Student: How does a binder grip a surface where greasy helical patches sit among charged side chains, beside a loop bearing two cysteines? That is the problem posed by this site on the NIF system FeS cluster assembly NifU C-terminal domain-containing protein from the Parcubacteria group.

The target sequence is: MQKNKSTNKNIIDQIKKEIDKLRPFIQEDGGDVEFVSFDKKTGTVEVELMGHCVGCPLSTITLKQGLEKNLQQAVPEVKEVIAI

The starting nanobody is: QLQLVESGGGLVQPGGSLRLSCEASGFPFIITIMGWYRQAPGKQRELVAYILTNGEADYADSVKGRFTISRDNAKNTVYLQMNSLRPEDTAIYYCAKLRLFIWEPEANYWGKGTPVTVSS

Co-folded model of the target and the binder:
């Protein structure tokens, strides 16, 4: 049985790797993103958005939802992304 | 390298339709706001429409109800369906990548453009 193939540490490392791929593009526009936590039970990733205009409506909606779709595609255990 | 390649422009009669396409590469499309701008001869380039990654869109007043922006994140492609075309829609249409972290839409990369002519 291969239930342990994707351990919690392996899942977090994958999530961080995918986020790190995006950071240069986010930083180019004056922002950043950091991994905070992953809850394996709910599939929830917490991230912190940082930058000059973190509260801007277009940026927050687009980045959070885009991160969520990107992570769901790359890391099947991810169900949602929330920003804190 | 970042590329935006537009297609689908051409000559069309008033009341006609065209569908523009833009294939994007060299950046993470899925976290990016995409848009269409246009520039008529002797005029400044103007925003026509933009679309968020979730499909929410906004339009210039002059095209509301006639134009529809859409995106296919799997194909890294954004579209502009232009219906009920008028001579005033004649312009070069540019695909654009918009900046994150902005209050107002602002493009930071443009394609080469695809010309649209609406004429009898």
């Amino acid at each position: 049985m291969q239930k342990n193939k994707s351990t919690n540490k392996n899942i977090i490392d994958q999530i961080k790797k995918e986020i790190d791929k995006l950071r240069p593009f986010i930083q180019e526009d004056g922002g950043d993103v950091e991994f905070v936590s992953f809850d394996k039970k709910t599939g929830t990733v917490e991230v912190e958005l940082m930058g000059h205009c973190v509260g801007c409506p277009l940026s927050t909606i687009t980045l959070k939802q885009g991160l969520e779709k990107n992570l769901q595609q790359a890391v099947p255990e991810v169900k949602e992304v929330i920003a804190i | 390298q970042l590329q935006l390649v537009e297609s689908g422009g051409g000559l069309v009669q008033p009341g006609g339709s065209l569908r523009l396409s833009c294939e994007a590469s060299g950046f993470p499309f899925i976290i990016t706001i995409m848009g269409w701008y246009r520039q008529a001869p002797g005029k400044q380039r103007e925003l026509v429409a933009y679309i968020l990654t979730n499909g929410e869109a906004d339009y210039a007043d002059s095209v509301k109800g006639r134009f529809t922006i859409s995106r296919d994140n799997a194909k890294n492609t954004v579209y502009l369906q232009m219906n009920s075309l008028r001579p005033e829609d004649t312009a070069i249409y540019y695909c654009a990548k918009l900046r994150l972290f902005i209050w107002e839409p602002e493009a930071n990369y443009w394609g080469k453009g695809t010309p649209v002519t609406v004429s009898s």

Tutor: It has to cover the nonpolar patches without stranding polar groups away from water or a partner. All structures and outcomes here are computed rather than measured, so treat them as plausible but untested. Numbering runs sequentially along each chain, not by an antibody scheme.

Student: The first trial is N54L, in the binder's CDR2 loop. The asparagine rests against target Q65 and hydrogen-bonds to it. What happens?

Tutor: Predicted binding is stronger, and this becomes the running best. Leucine still lies against target Q65, now with a backbone hydrogen bond, and also reaches K69. Both target side chains have hydrocarbon stems beneath their polar tips, which probably suit a nonpolar neighbor.

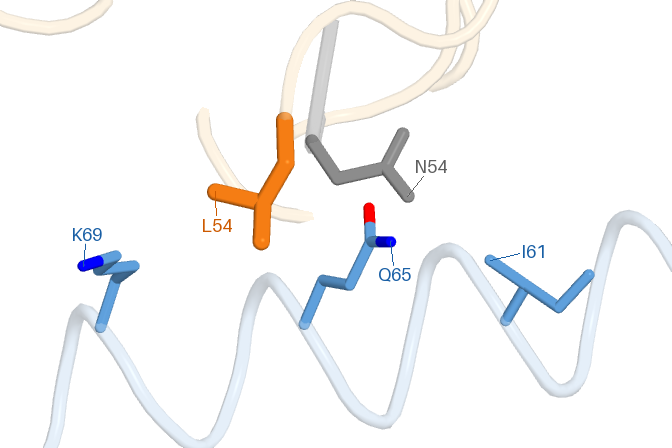
N54L is shown with the old side chain in gray, the new one in orange, and target I61, Q65 and K69 in blue. These views use one predicted model apiece and draw its polar contacts as dashes; some don't hold up in repeat predictions, and the text doesn't count them.

Student: In CDR1, binder I30 touches target G66 and K69. What does I30Q do?

Tutor: It is predicted to weaken binding. Glutamine only grazes target G66 and N70. Nearby, binder L52 loses target I61, and binder T53 trades its existing contacts for a hydrogen bond to target Q65. A polar amide is probably a poor cover for the helix surface that glycine leaves open.

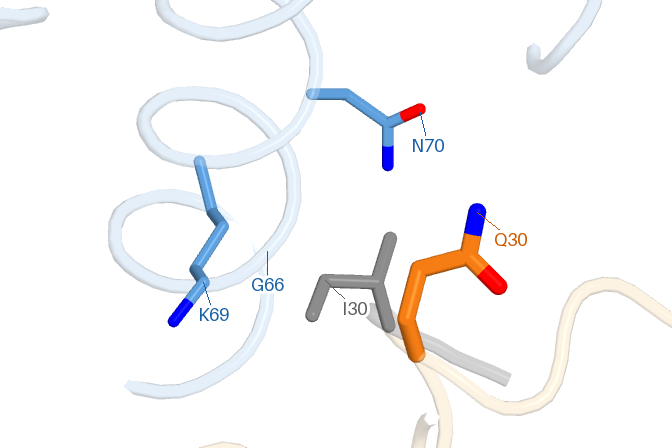
I30Q is shown beside target G66, K69 and N70.

Student: Binder N108, in CDR3, hydrogen-bonds to target D29. What about N108G?

Tutor: Predicted binding is about the same, so asparagine stays. Glycine has no lasting contact with the target, and binder F101 no longer leans on target S59. The hydrogen bond appears dispensable, perhaps because water can satisfy the aspartate instead.

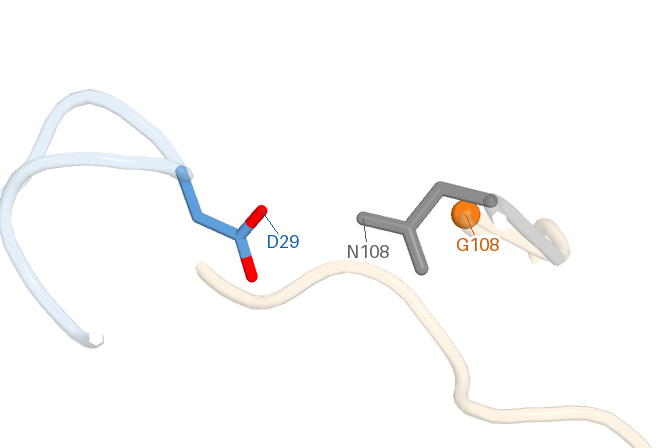
N108G is shown with target D29.

Student: Binder I102, also in CDR3, just brushes target C53, C56 and S59. How does I102S fare?

Tutor: The model sees little difference, and the running best stands. Serine brushes the same residues, although binder F101 loses its backbone hydrogen bond to target S59. Isoleucine probably buries too little surface here to be missed.

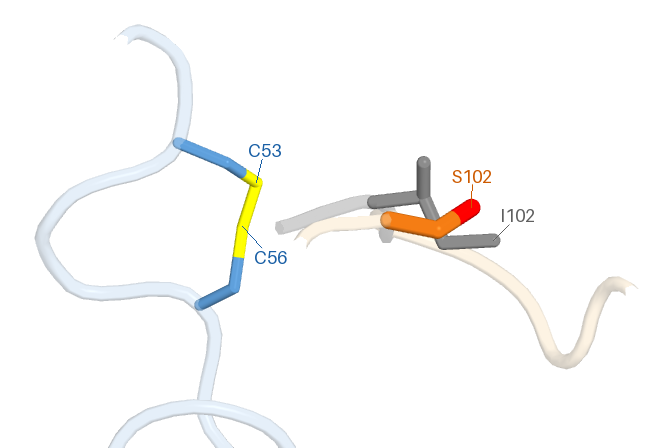
I102S appears beside target C53 and C56.

Student: And I102D, which puts a charge in place of that lightly touching isoleucine?

Tutor: Predicted binding is again essentially unchanged, and isoleucine remains. Aspartate skims target C56 and S59, while binder F101 eases away from target S59. With nonpolar, polar and acidic residues all tolerated, this position probably faces mostly water.

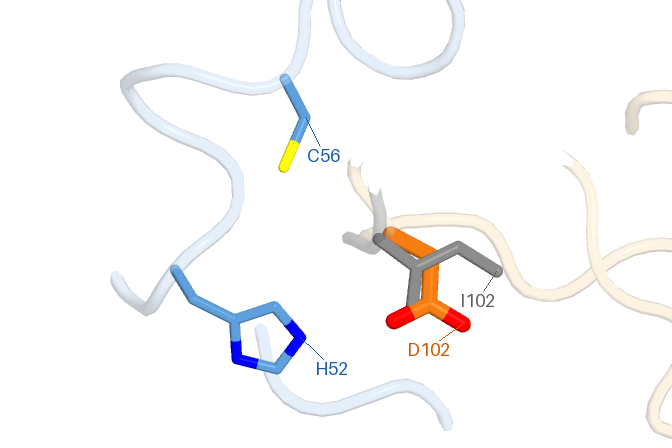
I102D appears beside target H52 and C56.

Student: In CDR2, binder T53 hydrogen-bonds to the backbone of target T62 and sits against Q65. What comes of T53V?

Tutor: The design is less likely to bind, by the model. Valine touches target Q65 and G66 but has no hydroxyl for that bond. Binder L100 gains a backbone hydrogen bond to target S59, yet binder I30 loses target G66, and binder I33 and Y50 lose target L58. Since the two side chains are similar in shape, the hydroxyl may help seat the loops.

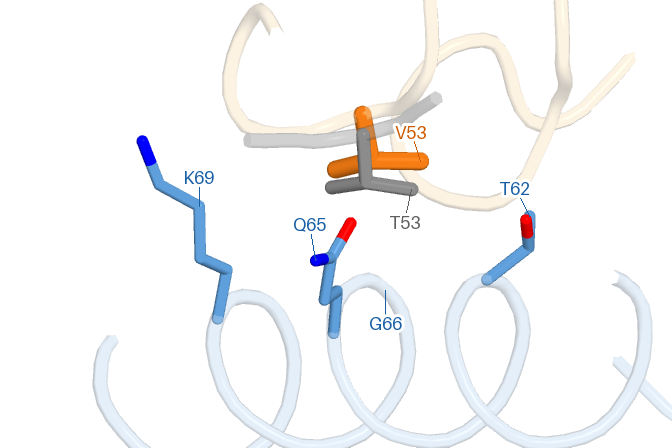
T53V is drawn with target T62, Q65, G66 and K69.

Student: Binder F101, in CDR3, contacts target I26, D29, G31, S59 and L63, with a backbone hydrogen bond to S59. What does F101A do?

Tutor: It leaves predicted binding about level and is not carried forward. Alanine keeps the backbone bond and meets target H52 and C53. Binder L100 picks up target I26 and a backbone bond to S59, while binder W103 reaches target G55. The loop seems to rearrange, letting neighbors compensate for the missing ring.

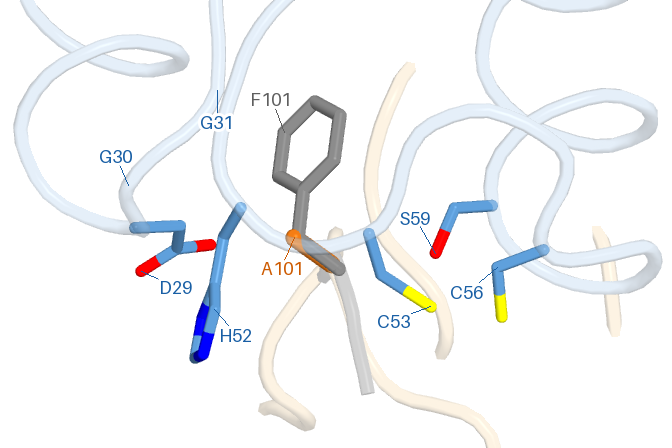
F101A is shown among target D29, G30, G31, H52, C53, C56 and S59.

Student: Binder L54 lies along target Q65 and K69, with its backbone bond to Q65. What about L54E?

Tutor: Predicted binding hardly moves, so leucine stays. Glutamate preserves those contacts and adds a salt bridge to target K69, but sits near the like-charged target E68. Binder L52 and T53 gain contacts with target T62, while binder F101 loosens against target S59. The attraction and repulsion may roughly cancel.

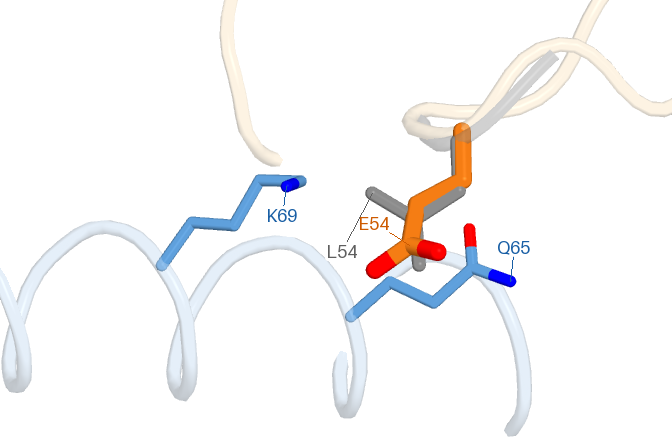
L54E is drawn beside target Q65 and K69.

Student: In CDR1, binder I31 nestles among target L22, I26, L63 and G66. How does the replacement I31Q turn out?

Tutor: Predicted binding is weaker. Glutamine keeps target L22 and G66, hydrogen-bonding to the latter's backbone, but loses I26 and L63. Binder I30 also loses target G66 and binder T53 its bond to target T62, though binder F101 gains target G30. Burying an amide in this greasy hollow probably costs more than the new bond repays.

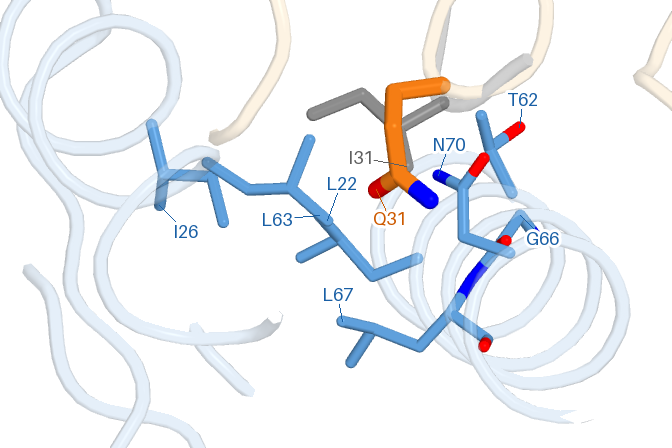
I31Q is shown among target L22, I26, T62, L63, G66, L67 and N70.

Student: What if binder N108, with its hydrogen bond to target D29, becomes acidic through N108D?

Tutor: The design is about as likely to bind, by the model, and the running best is unchanged. The new aspartate sits close to target D29, like charge beside like. Binder R99 takes over from binder K97 in the salt bridge to D29, and binder L100 and F101 gain backbone bonds to the target. These adjustments may offset the repulsion.

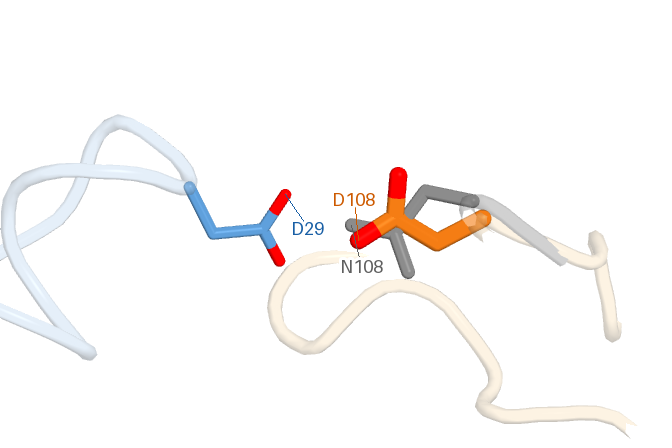
N108D is drawn with target D29.

Student: And N108L, exchanging that same hydrogen-bonding amide for a hydrocarbon?

Tutor: That replacement is predicted to weaken binding. Leucine finds no stable contact, and binder R99 again replaces K97 opposite target D29. Glycine also loses the hydrogen bond and aspartate also causes the swap, both harmlessly, so the likelier problem is nonpolar bulk in a charged neighborhood.

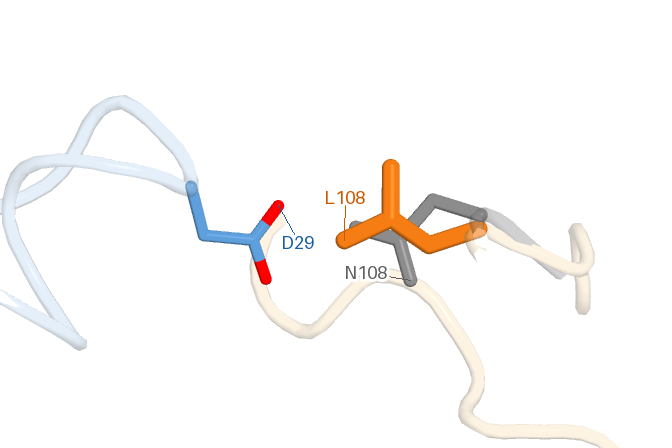
N108L appears with target D29.

Student: Next is L54V. The binder's leucine contacts target Q65 and K69 and makes the backbone bond to Q65. What follows?

Tutor: Predicted binding is weaker. Valine still touches both target residues, and binder F101 gains target C53, but the backbone bond disappears. Leucine and glutamate both keep it, which suggests that a short side chain branching right beside the backbone sits less well here.

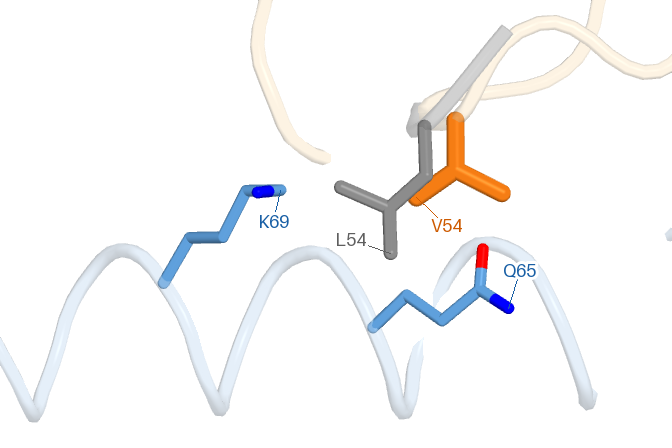
L54V is shown beside target Q65 and K69.

Student: In CDR3, binder W103 lies against target C53, C56 and P57. What does W103P do?

Tutor: It is predicted to strengthen binding, and joins N54L in the running best. Proline touches only target C53 in this structure, so the contacts do not explain the gain. One possibility is that its ring restricts the backbone and holds CDR3 in a suitable shape.

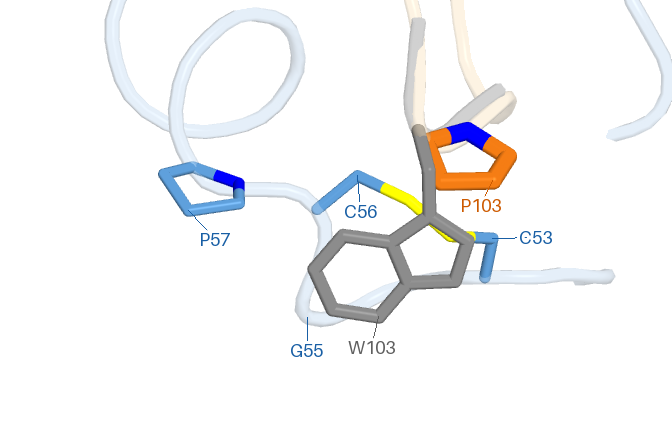
W103P is drawn with target C53, G55, C56 and P57.

Student: On that background, binder I30 still touches target G66 and K69. How about I30V?

Tutor: There is no appreciable change in predicted binding, so isoleucine is retained. Valine covers target G66 but gives up K69. Set beside the glutamine result, this suggests that nonpolar cover over the glycine matters more than reaching the lysine.

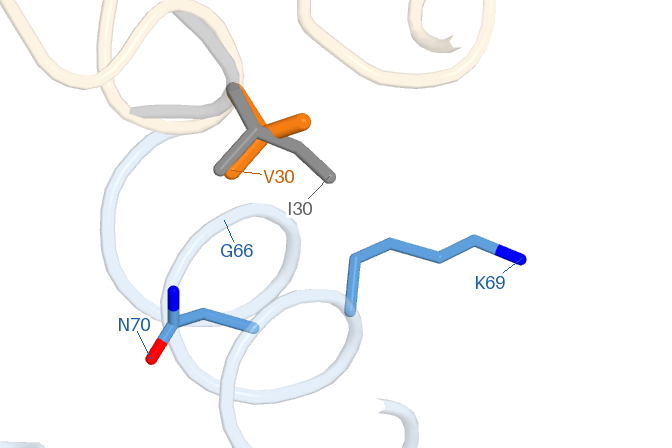
I30V appears beside target G66, K69 and N70.

Student: N108Y puts an aromatic ring where the binder's asparagine hydrogen-bonds to target D29. What is the result?

Tutor: By the model, this design is less likely to bind. Tyrosine makes only glancing contact with target D29. Binder R99 loses its hold on that residue, and a backbone bond to target S59 passes from binder F101 to L100. As with leucine, a bulky side chain probably unsettles this part of CDR3.

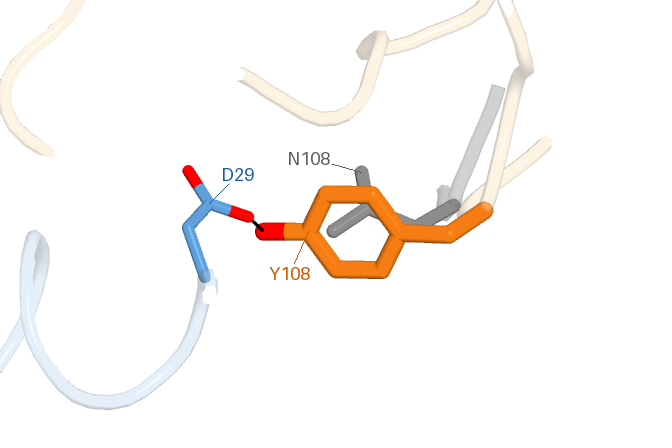
N108Y is shown with target D29.

Student: In CDR1, binder F27 rests against target F25. What happens with F27M?

Tutor: Predicted binding is stronger, so the running best now carries F27M as well. Methionine keeps the contact with target F25, while binder I31 loses target I26. Those contacts offer no clear explanation, though a flexible, sulfur-containing chain may fit the aromatic ring more comfortably than another rigid ring does.

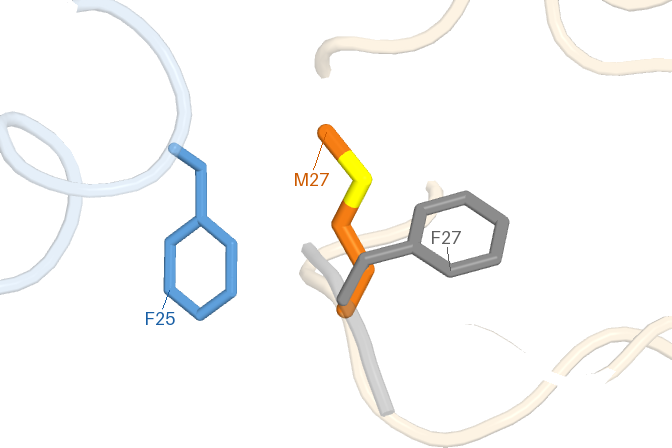
F27M is drawn beside target F25.

Student: Binder Y50, in CDR2, touches target L58. What does Y50L change?

Tutor: Predicted binding stays much the same, and tyrosine is kept. Leucine makes no persistent contact with the target. The tyrosine's contribution therefore seems small, perhaps because other binder residues also cover target L58.

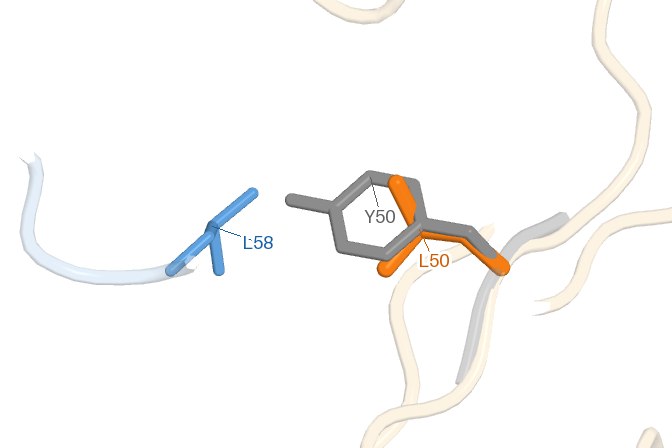
Y50L appears with target L58.

Student: Binder I31 now sits against target L22 and G66. How does I31V fare?

Tutor: The replacement is predicted to weaken binding. Valine touches the same two target residues, so no lost partner accounts for it. Being one carbon smaller, it may fill the hollow less snugly. Together with glutamine, it suggests that both size and nonpolar character count here.

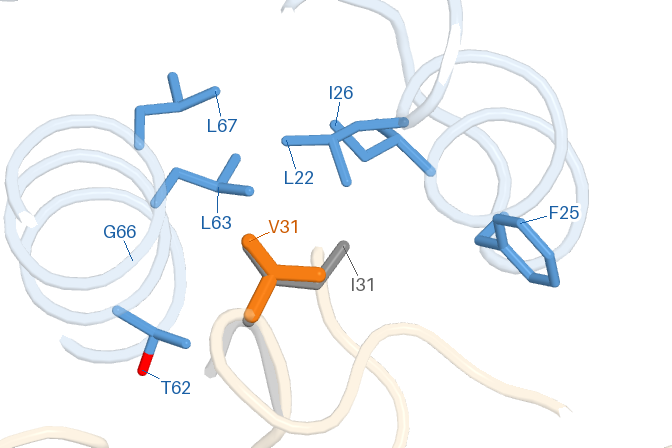
I31V is shown among target L22, F25, I26, T62, L63, G66 and L67.

Student: In CDR3, binder R99 only grazes target D29. What about R99H?

Tutor: Predicted binding is weaker. Histidine grazes target D29 too, but binder F101 loses its backbone bond to target S59, and binder Y109 no longer rests against target E28. The effect may be indirect: arginine could support the loop's shape, and its positive charge suits this acidic patch better than a mostly neutral histidine.

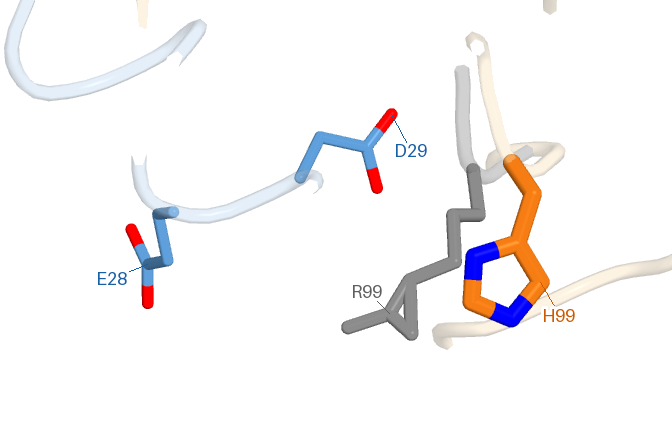
R99H is drawn with target E28 and D29.

Student: Which design comes out best overall?

Tutor: The one carrying F27M, N54L and W103P. Its predicted binding is far stronger than the starting design's, and its interface is modelled with confidence.

Its sequence is: QLQLVESGGGLVQPGGSLRLSCEASGMPFIITIMGWYRQAPGKQRELVAYILTLGEADYADSVKGRFTISRDNAKNTVYLQMNSLRPEDTAIYYCAKLRLFIPEPEANYWGKGTPVTVSS

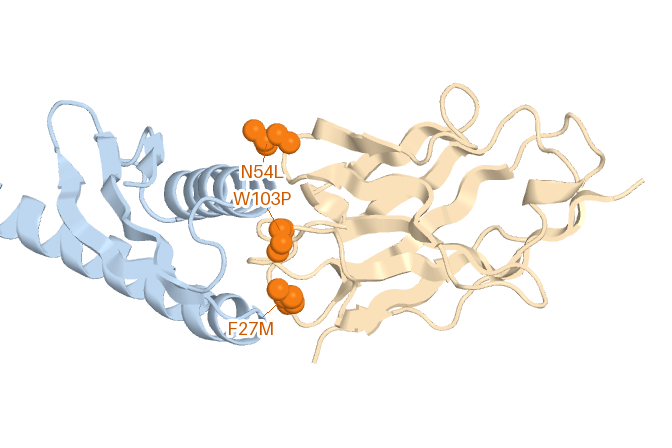
The whole final complex is shown with the target in pale blue, the binder in pale orange, and side chains that differ from the start as orange spheres.

Student: What does this target want from a binder?

Tutor: The predictions favor nonpolar cover for its helices. In CDR1, that means methionine at 27 against target F25, isoleucine or valine at 30 over target G66, and isoleucine at 31 against target L22 and G66. In CDR2, they favor threonine's hydroxyl at 53, and leucine or glutamate at 54, lying along target Q65 and K69 with a backbone bond to Q65.

In CDR3, binder L100 and F101 spread over target D29, S59 and L63 and make backbone hydrogen bonds, though the phenylalanine ring can be spared. Binder K97, N108 and Y109 meet the acidic target pair E28 and D29. The predictions prefer arginine to histidine at binder position 99 and proline to tryptophan at 103, while 50 and 102 tolerate the replacements tried.

In the binder, they argue against glutamine at 30 or 31, valine at 31, 53 or 54, and bulky leucine or tyrosine at 108, where a small or compact polar residue is favored.